# Supplementary Note: Substitutions at the Interface Between an Antibody Fv and a MoaD Family Protein

## The starting design and its footprint

The target was a MoaD family protein from Archaeoglobaceae, a relative of the small sulfur carriers that end in a Gly-Gly tail. The binder was an antibody Fv with a heavy chain (HC) and a light chain (LC), each numbered sequentially from its first residue. Structures and binding outcomes alike were computed with a model, and nothing was measured.

Target sequence: MIKVKFPSVFTQITKERKVEVENVKTVKELLDKLFERYPQLKERLIKDGEVTPFINIFVNGEDIRHLKGLDTELKDGDEVTFIPAISGG

Starting design: VH: EVQLLESGPGLVKPSQTLSLTCTVSGGSLNWSNDIWSWIRQHPGKGLEWIGYIYRSSSTSYNPSLKSRVAMSVDTSKNQFSLTLSSVTAADTAVYYCARLDREDWLIDIWGQGTLVTVSS VL: DIQMTQSPSSLSASVGDRVTIACRASQSDIFGLNWYQQKPGKAPKLLIYAISNLQSGVPSRFSGSGSGTDFTLTISSVRPEDFATYFCQQFTSSYMTFGQGTKVDIK

This is the structural model for those sequences.
């Protein structure tokens, strides 16, 4: 069971700030399941075949760019958070 | 509860530098997840975003003001500041400091505002 | 730079009227859209965030909608406390811009 927290800009699509997702082992698998559940979310998260630079993805408070990116492993009880990026830095 | 209060001179002469300070009370600037912003409102007109500062050093400025604007943080005084150089009468406005919520990119706390008049 | 244009600039309404305020972005690549209410002599107050979400404590007669470049704030039945100026605000990861405001006056 993976806990997912969305930024408010996604709630027009998801209708929820928080959801739970089962049976995913990586961030990529989580995204695939989220895109099946919320097809319009893919258009907000994927730009030119890659995750948009306008959203950062965190696992238990750690930016996945400092982990294994989309291959970052997930375990039961992990929390994945989508947070708008801040340019500059 | 967090409160913001603007301070600085109410009158500035043309060509001088406008300097304003926002004092944060009921919270700390040391928390790195908050974004601190300045917004201004010209008399009888709309709001204009000036810029923000994040983690005491990362800045983003309105492109129309970027050449004249600087922002900084003084964590020891729990303050953040704005300077706007080479002012003209067009810079007369009410200046607000504000806290921007990083997660949702909305302004959840506004200062009371301070009127700055640019006049000789 | 993304410009936000509100219409109308002002309007008059009677208590109980439906009020609709439009906000148009000059480009469709905005990340989010918020609405603020401002009463004379006071700082703006957040009403609606991310197009259609009501801020806590905001009455349900307020609603937001839209997509792409076209966004709307609606007051379903105007009350005396709703006579104010309303601003839309877009953001990207690096900057934000506001509409010029719509003043709602009592008729």
């Amino acid at each position: 069971m993976i806990k997912v927290k969305f930024p408010s800009v996604f709630t027009q699509i998801t209708k929820e700030r928080k959801v739970e997702v089962e049976n995913v082992k990586t961030v990529k698998e989580l995204l695939d399941k989220l895109f099946e559940r919320y097809p319009q979310l893919k258009e907000r998260l994927i730009k030119d075949g890659e995750v948009t630079p306008f959203i950062n993805i965190f696992v238990n408070g750690e930016d996945i760019r400092h982990l294994k990116g989309l291959d970052t492993e997930l375990k039961d009880g992990d929390e994945v958070t989508f947070i708008p990026a801040i340019s500059g830095g | 509860e967090v409160q913001l209060l603007e301070s600085g001179p109410g009158l500035v002469k043309p060509s001088q530098t406008l300097s304003l300070t926002c004092t944060v009370s009921g919270g700390s600037l040391n928390w790195s997840n908050d974004i601190w912003s300045w917004i201004r409102q010209h008399p009888g007109k709309g709001l204009e975003w000036i810029g923000y500062i994040y983690r005491s050093s990362s800045t983003s400025y309105n492109p129309s003001l970027k050449s004249r604007v600087a922002m900084s943080v003084d964590t020891s005084k729990n303050q953040f500041s704005l300077t706007l150089s080479s002012v003209t009468a067009a810079d007369t406005a009410v200046y607000y400091c504000a806290r921007l919520d990083r997660e949702d990119w909305l302004i959840d706390i506004w200062g009371q505002g301070t009127l700055v008049t640019v006049s000789s | 730079d993304i410009q936000m244009t509100q219409s109308p600039s002002s309007l008059s309404a009677s208590v109980g009227d439906r009020v609709t305020i439009a906000c148009r972005a000059s480009q469709s690549d905005i990340f989010g859209l918020n609405w603020y209410q401002q009463k004379p002599g006071k700082a703006p107050k957040l009403l609606i965030y991310a197009i259609s979400n009501l801020q806590s404590g905001v009455p349900s007669r307020f609603s937001g909608s839209g997509s792409g470049t076209d966004f709307t704030l609606t007051i379903s039945s105007v009350r005396p406390e709703d006579f104010a100026t309303y601003f839309c605000q877009q953001f990207t990861s690096s900057y934000m811009t506001f509409g010029q405001g719509t003043k709602v006056d009592i008729k």

In the starting model, the binder gripped the target's C-terminal tail and the surfaces beside it. Target I86 was the hub for the heavy chain, touched by I35 of CDR-H1, Y52 and Y54 of CDR-H2, and R102 and W105 of CDR-H3. Further along CDR-H3, E103 formed a salt bridge with target K5, while D104 bonded to target S8 and paired with target R17. The light chain covered the other flank. Its F31 sat among target V9, F54, I55 and P84, Y49 and A50 lay near target S8, F91 met target V9, and S93 reached target F54, A85 and S87.

## CDR-H2, CDR-H3 and the light-chain loops

The first variant paired S58K in CDR-H2 (HC) with F91Y in CDR-L3 (LC). S58 had no steady partner on the target, whereas F91 rested on target V9. With both substitutions on the binder, predicted binding was flat against the best design so far, which was still the starting design and remained so. K58 hydrogen-bonded to the backbone of target I86 and lay along target I86, S87 and G88, while Y91 kept only a faint touch on target V9. The new lysine contacts may have been offset by the weaker tyrosine contact.

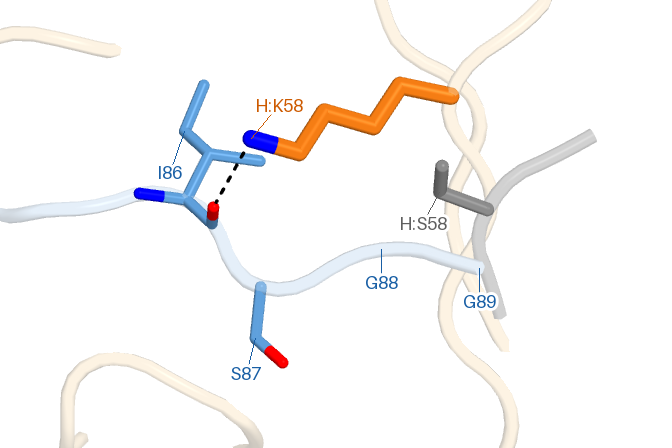
Close-up of S58K (HC) near target I86, S87, G88 and G89, with the old side chain in gray, the new one in orange and the target's residues in blue. These views use one predicted model apiece and draw its polar contacts as dashes; the text counts only contacts that most of the models share.

The next variant combined W105L in CDR-H3 (HC) with S93H in CDR-L3 (LC). W105 had covered target P84 and I86; S93 had touched target F54 and A85 and shared a backbone-to-backbone hydrogen bond with target S87. Our model estimated that the pair boosted binding by a large margin, and both substitutions were carried forward. L105 still covered target P84 and I86, and H93 kept target F54 but gave up its other contacts. The listed contacts did not explain so large a gain, and the two substitutions were not separated.

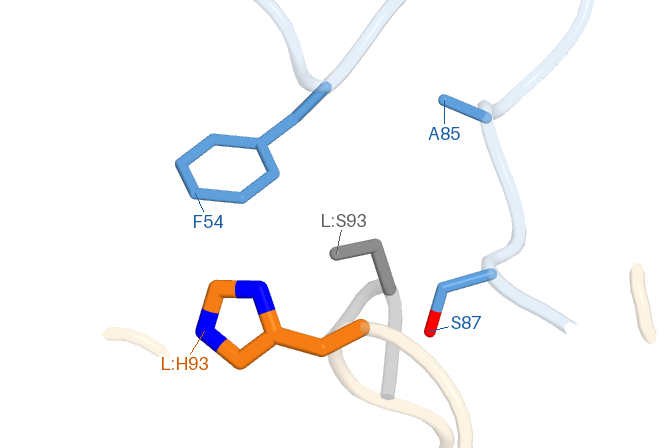
Close-up of S93H (LC) with target F54, A85 and S87.

D34Y in CDR-H1 (HC) was then joined to F31Y in CDR-L1 (LC). D34 had no steady contact with the target, and F31 was buried against target V9, I55 and P84. The modelled interaction between the target and this variant suffered, so neither substitution was kept. Y34 was as idle as D34, while Y31 kept target P84, hydrogen-bonded to the backbone of target F54 and lost target V9 and I55. Elsewhere, L105 (HC) lost its contact with target I86. A likely factor was the polar hydroxyl that tyrosine brought to a nonpolar site, although D34Y could not be excluded.

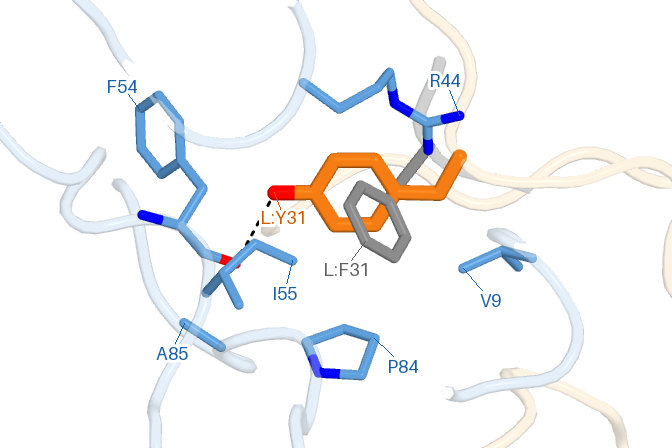
Close-up of F31Y (LC) with target V9, R44, F54, I55, P84 and A85, from the variant that also carried D34Y (HC).

## CDR-L2, CDR-H2 and the tip of CDR-H3

I51S in CDR-L2 (LC) was made alone. I51 had lain against target Q12, at the edge of the footprint. Set against the best design so far, the predicted binding of I51S was roughly a tie, and I51 stayed. The shorter S51 only grazed target Q12. A greasy side chain resting on a polar glutamine probably contributed little, so there was little to lose.

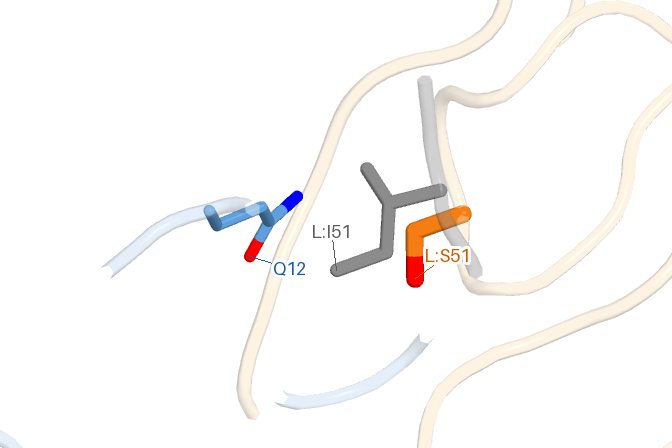
Close-up of I51S (LC) beside target Q12.

Y52Q in CDR-H2 (HC) came together with Y49G in the light-chain framework. Y52 had covered target I86 and hydrogen-bonded to the backbone of target S87; Y49 had rested on target S8. With this pair on the binder, predicted binding was far down against the best design so far, and both tyrosines were retained. Q52 had only slight contact with target I86 and S87, and G49 had none with the target. I35, Y54 and R102 (HC) also let go of target I86. The loss of two aromatic side chains likely stripped away nonpolar contact, but the variant did not show which loss mattered more.

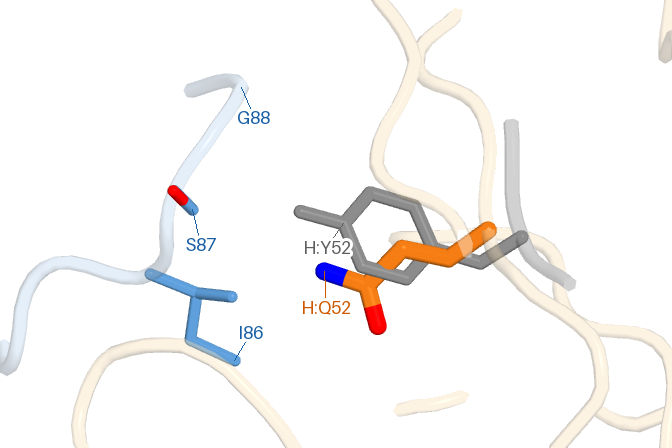
Close-up of Y52Q (HC) with target I86, S87 and G88.

E103M in CDR-H3 (HC) was a single substitution that removed the salt bridge between E103 and target K5. Our model estimated that it boosted binding, and M103 was carried forward. The methionine spread over target K5, F6, P7 and T81, and S94 (LC) gained a hydrogen bond to the backbone of target S87. A long nonpolar side chain probably suited this largely nonpolar patch better than one charge pair did.

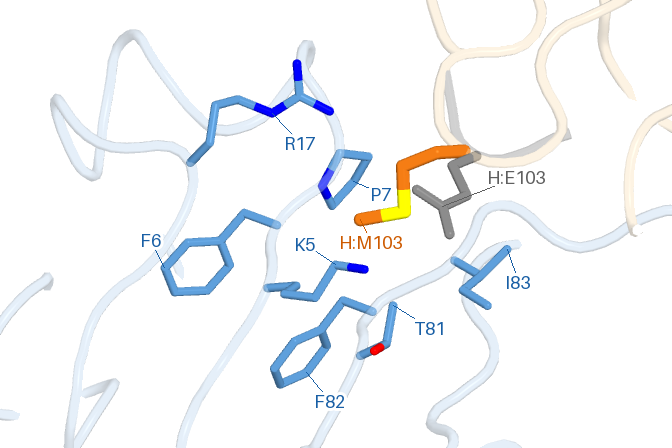
Close-up of E103M (HC) with target K5, F6, P7, R17, T81, F82 and I83.

Y54V in CDR-H2 (HC) was paired with N53L in CDR-L2 (LC). Y54 had sat on target I86, while N53 had only brushed target S8 and T11. The modelled interaction between the target and this variant benefited, and both substitutions were carried forward. V54 moved its contact to target G88, whereas L53 brushed the same two residues as before. The smaller valine may have fitted better beside the glycine tail, but N53L was never tested apart from it.

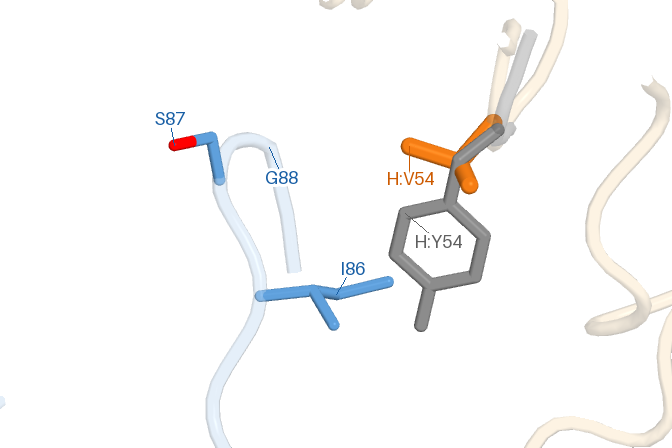
Close-up of Y54V (HC) with target I86, S87 and G88.

## The base of CDR-H3 and the light-chain pocket

I107M (HC) changed a CDR-H3 residue that had no steady contact with the target. Set against the best design so far, the computed advantage lay with the latter, and I107 was kept. M107 did not touch the target either, yet its surroundings changed. R102 (HC) lost its hydrogen bond to the backbone of target P84 and its contact with target I86, and A50 (LC) left target V9. S58 (HC) and H93 (LC) gained hydrogen bonds to the tail. The effect was presumably indirect, since no direct contact accounted for it.

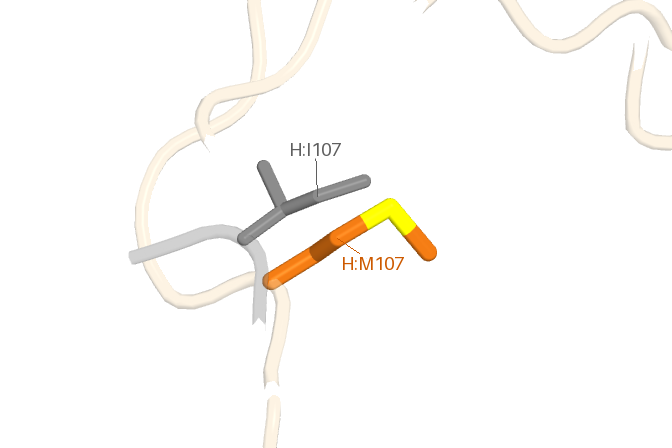
Close-up of I107M (HC), where no target residue was close enough to be drawn.

F31Y (LC) was tried again, this time with S52D in CDR-L2 (LC). F31 now touched target P7, V9, I55 and P84, and S52 only skimmed target Q12. With both on the binder, predicted binding was down against the best design so far, and neither was adopted. D52 gained a hydrogen bond to target Q12. Y31 bonded to the backbones of target F54 and A85 but left target P7, V9 and I55, and S94 (LC) lost its hydrogen bonds to target S87. As before, a polar group in a nonpolar pocket was a plausible cost, one that the new bond to target Q12 did not offset.

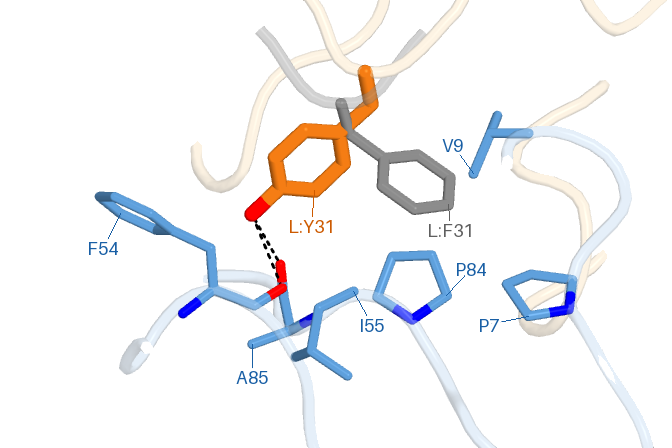
Close-up of F31Y (LC) with target P7, V9, F54, I55, P84 and A85, from the variant that also carried S52D (LC).

D104Q in CDR-H3 (HC) was combined with D29R in CDR-L1 (LC). D104 had hydrogen-bonded to target S8 and its backbone and formed a salt bridge with target R17; D29 had no steady contact with the target. Our model estimated that the pair greatly diminished binding, and both aspartates stayed. Q104 kept its bonds to target S8 and added one from its own backbone, but the salt bridge was gone. R29 remained without a partner, and S94 (LC) lost its bonds to target S87. Loss of the negative charge facing target R17 was the likeliest reason, though D29R was not ruled out.

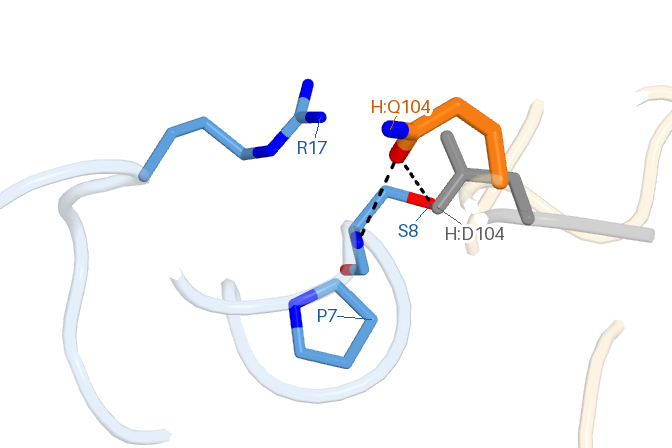
Close-up of D104Q (HC) with target P7, S8 and R17.

F31Y (LC) was next made alone, replacing the phenylalanine that touched target P7, V9, I55 and P84. The modelled interaction between the target and this variant suffered, and F31 remained. Y31 kept target P84, touched target F54 and hydrogen-bonded to the backbone of target A85, but lost target P7, V9 and I55. With no second substitution to share the blame, the added polarity and the lost nonpolar contact were the natural suspects.

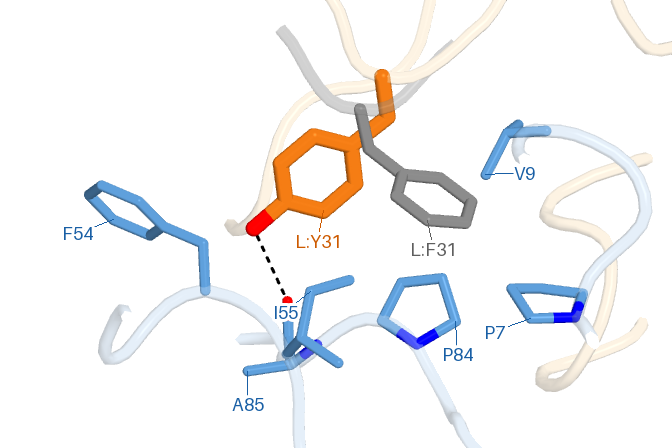
Close-up of F31Y (LC) alone, with target P7, V9, F54, I55, P84 and A85.

## The Gly-Gly tail and its neighbors

S60Y in CDR-H2 (HC) was added alongside F31Y (LC). S60 had no steady contact with the target, and F31 held the same nonpolar pocket. Set against the best design so far, the predicted advantage lay heavily with the latter, and both original residues stayed. Y60 settled on target S87 and G88 and bonded to the backbone of target G88, while Y31 behaved as it had alone. The drop was larger than for F31Y by itself, which suggested that the bulky Y60 added a cost despite its new contacts.

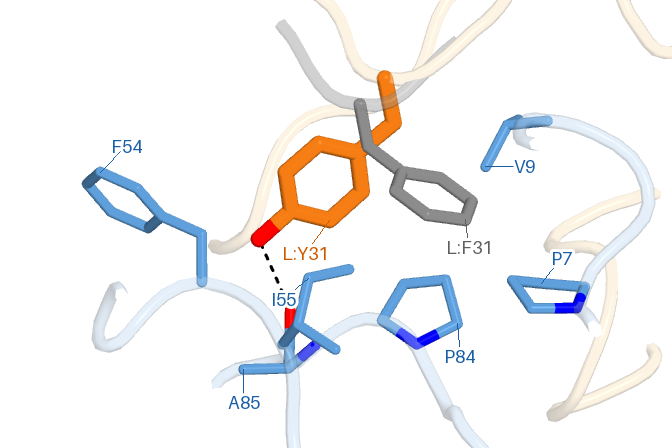
Close-up of F31Y (LC) with target P7, V9, F54, I55, P84 and A85, from the variant that also carried S60Y (HC).

I35Y in CDR-H1 (HC) also came with F31Y (LC). I35 had rested on target I86, and F31 again filled its pocket. With both on the binder, predicted binding was down against the best design so far, which was left unchanged. Y35 still met target I86, but V54 and S58 (HC) lost target G88, and Y31 again left target P7, V9 and I55. F31Y was enough to account for a loss of this kind, so the share due to I35Y stayed unclear.

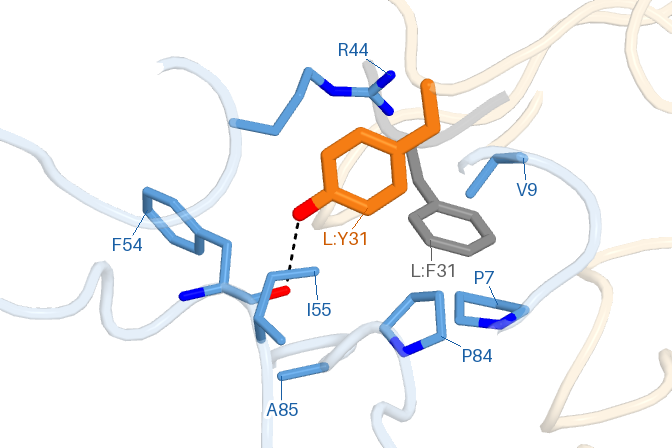
Close-up of F31Y (LC) with target P7, V9, R44, F54, I55, P84 and A85, from the variant that also carried I35Y (HC).

Y52F in CDR-H2 (HC) was paired with S94E in CDR-L3 (LC). Y52 had covered target I86 and bonded to the backbone of target S87, and S94 had bonded to target S87 and its backbone. Our model estimated that the pair diminished binding, and neither was kept. F52 still covered target I86 but had lost the hydroxyl and its hydrogen bond, while E94 scarcely met target S87. Fewer polar contacts with target S87 probably hurt, with the two contributions unresolved.

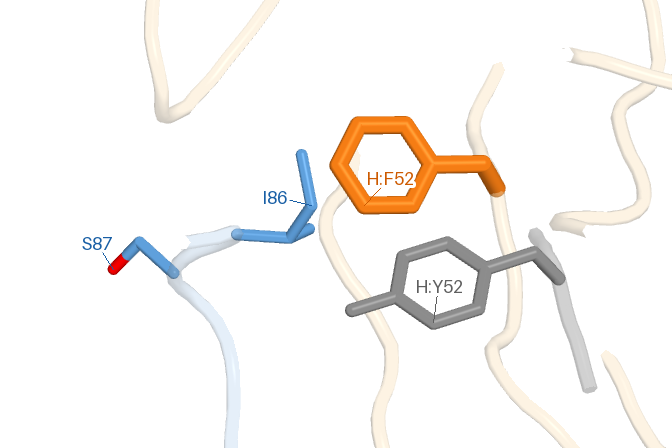
Close-up of Y52F (HC) with target I86 and S87.

I35P in CDR-H1 was joined to R102Q in CDR-H3, both on HC. I35 had rested on target I86; R102 had covered target I83 and I86 and bonded to the backbones of target P84 and G89. The modelled interaction between the target and this variant suffered, and both original residues were retained. P35 still met target I86, and Q102 kept everything except its bond to target G89. V54 and S58 (HC) also lost target G88. The shorter, uncharged glutamine may have been less able to hold the tail, but I35P could have contributed.

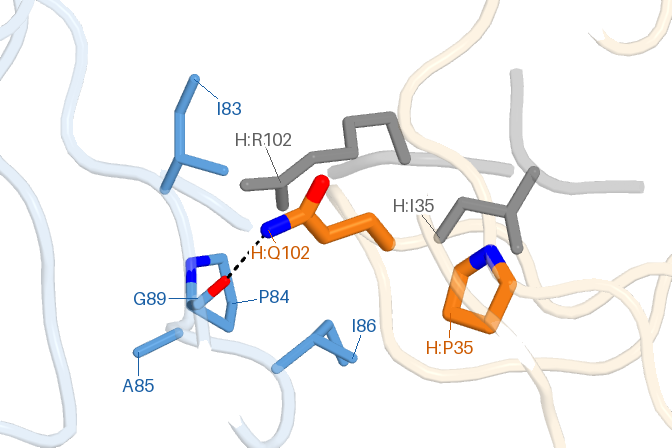
Close-up of I35P and R102Q (both HC) with target I83, P84, A85, I86 and G89.

## The final complex

The best design overall was the one that carried E103M, W105L and Y54V on HC and S93H and N53L on LC. It was predicted to bind far better than the starting design, and its interface was modelled with confidence.

Final design: VH: EVQLLESGPGLVKPSQTLSLTCTVSGGSLNWSNDIWSWIRQHPGKGLEWIGYIVRSSSTSYNPSLKSRVAMSVDTSKNQFSLTLSSVTAADTAVYYCARLDRMDLLIDIWGQGTLVTVSS VL: DIQMTQSPSSLSASVGDRVTIACRASQSDIFGLNWYQQKPGKAPKLLIYAISLLQSGVPSRFSGSGSGTDFTLTISSVRPEDFATYFCQQFTHSYMTFGQGTKVDIK

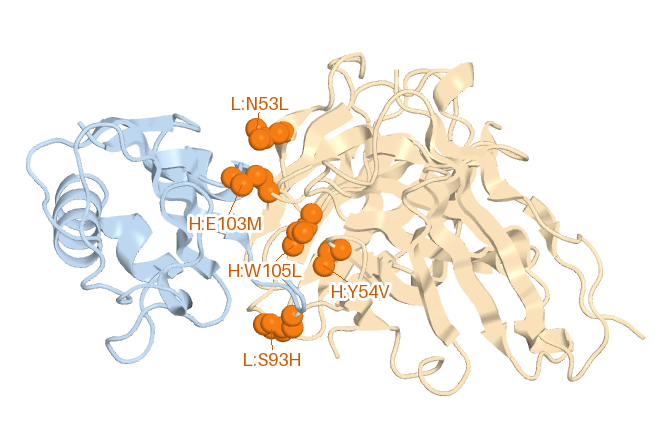
The whole final complex, with the target in pale blue, the binder in pale orange and the side chains that differ from the start as orange spheres.

## What this target wanted from a binder

The predictions favored a nonpolar, aromatic side chain at LC 31, in the pocket formed by target P7, V9, I55 and P84. Tyrosine there lost in every variant that carried it, including the one where it stood alone. They also favored methionine over glutamate at HC 103, again on the evidence of a single substitution.

Other preferences were less certain because substitutions came together. An acidic residue at HC 104 appeared valuable opposite target R17. Tyrosine at HC 52 seemed to serve twice, through its ring on target I86 and its hydroxyl near target S87. A small hydroxyl residue at LC 94 and arginine at HC 102 also looked worth keeping for the tail. Leucine at HC 105 with histidine at LC 93, and valine at HC 54 with leucine at LC 53, were favored only as pairs.

The predictions advised against polar groups in the LC 31 pocket, bulk at HC 60 and casual changes at HC 107, which mattered without touching the target. LC 51 tolerated a change at little cost. New contacts alone were a poor guide, since several variants gained hydrogen bonds to the tail and were still predicted to bind less well.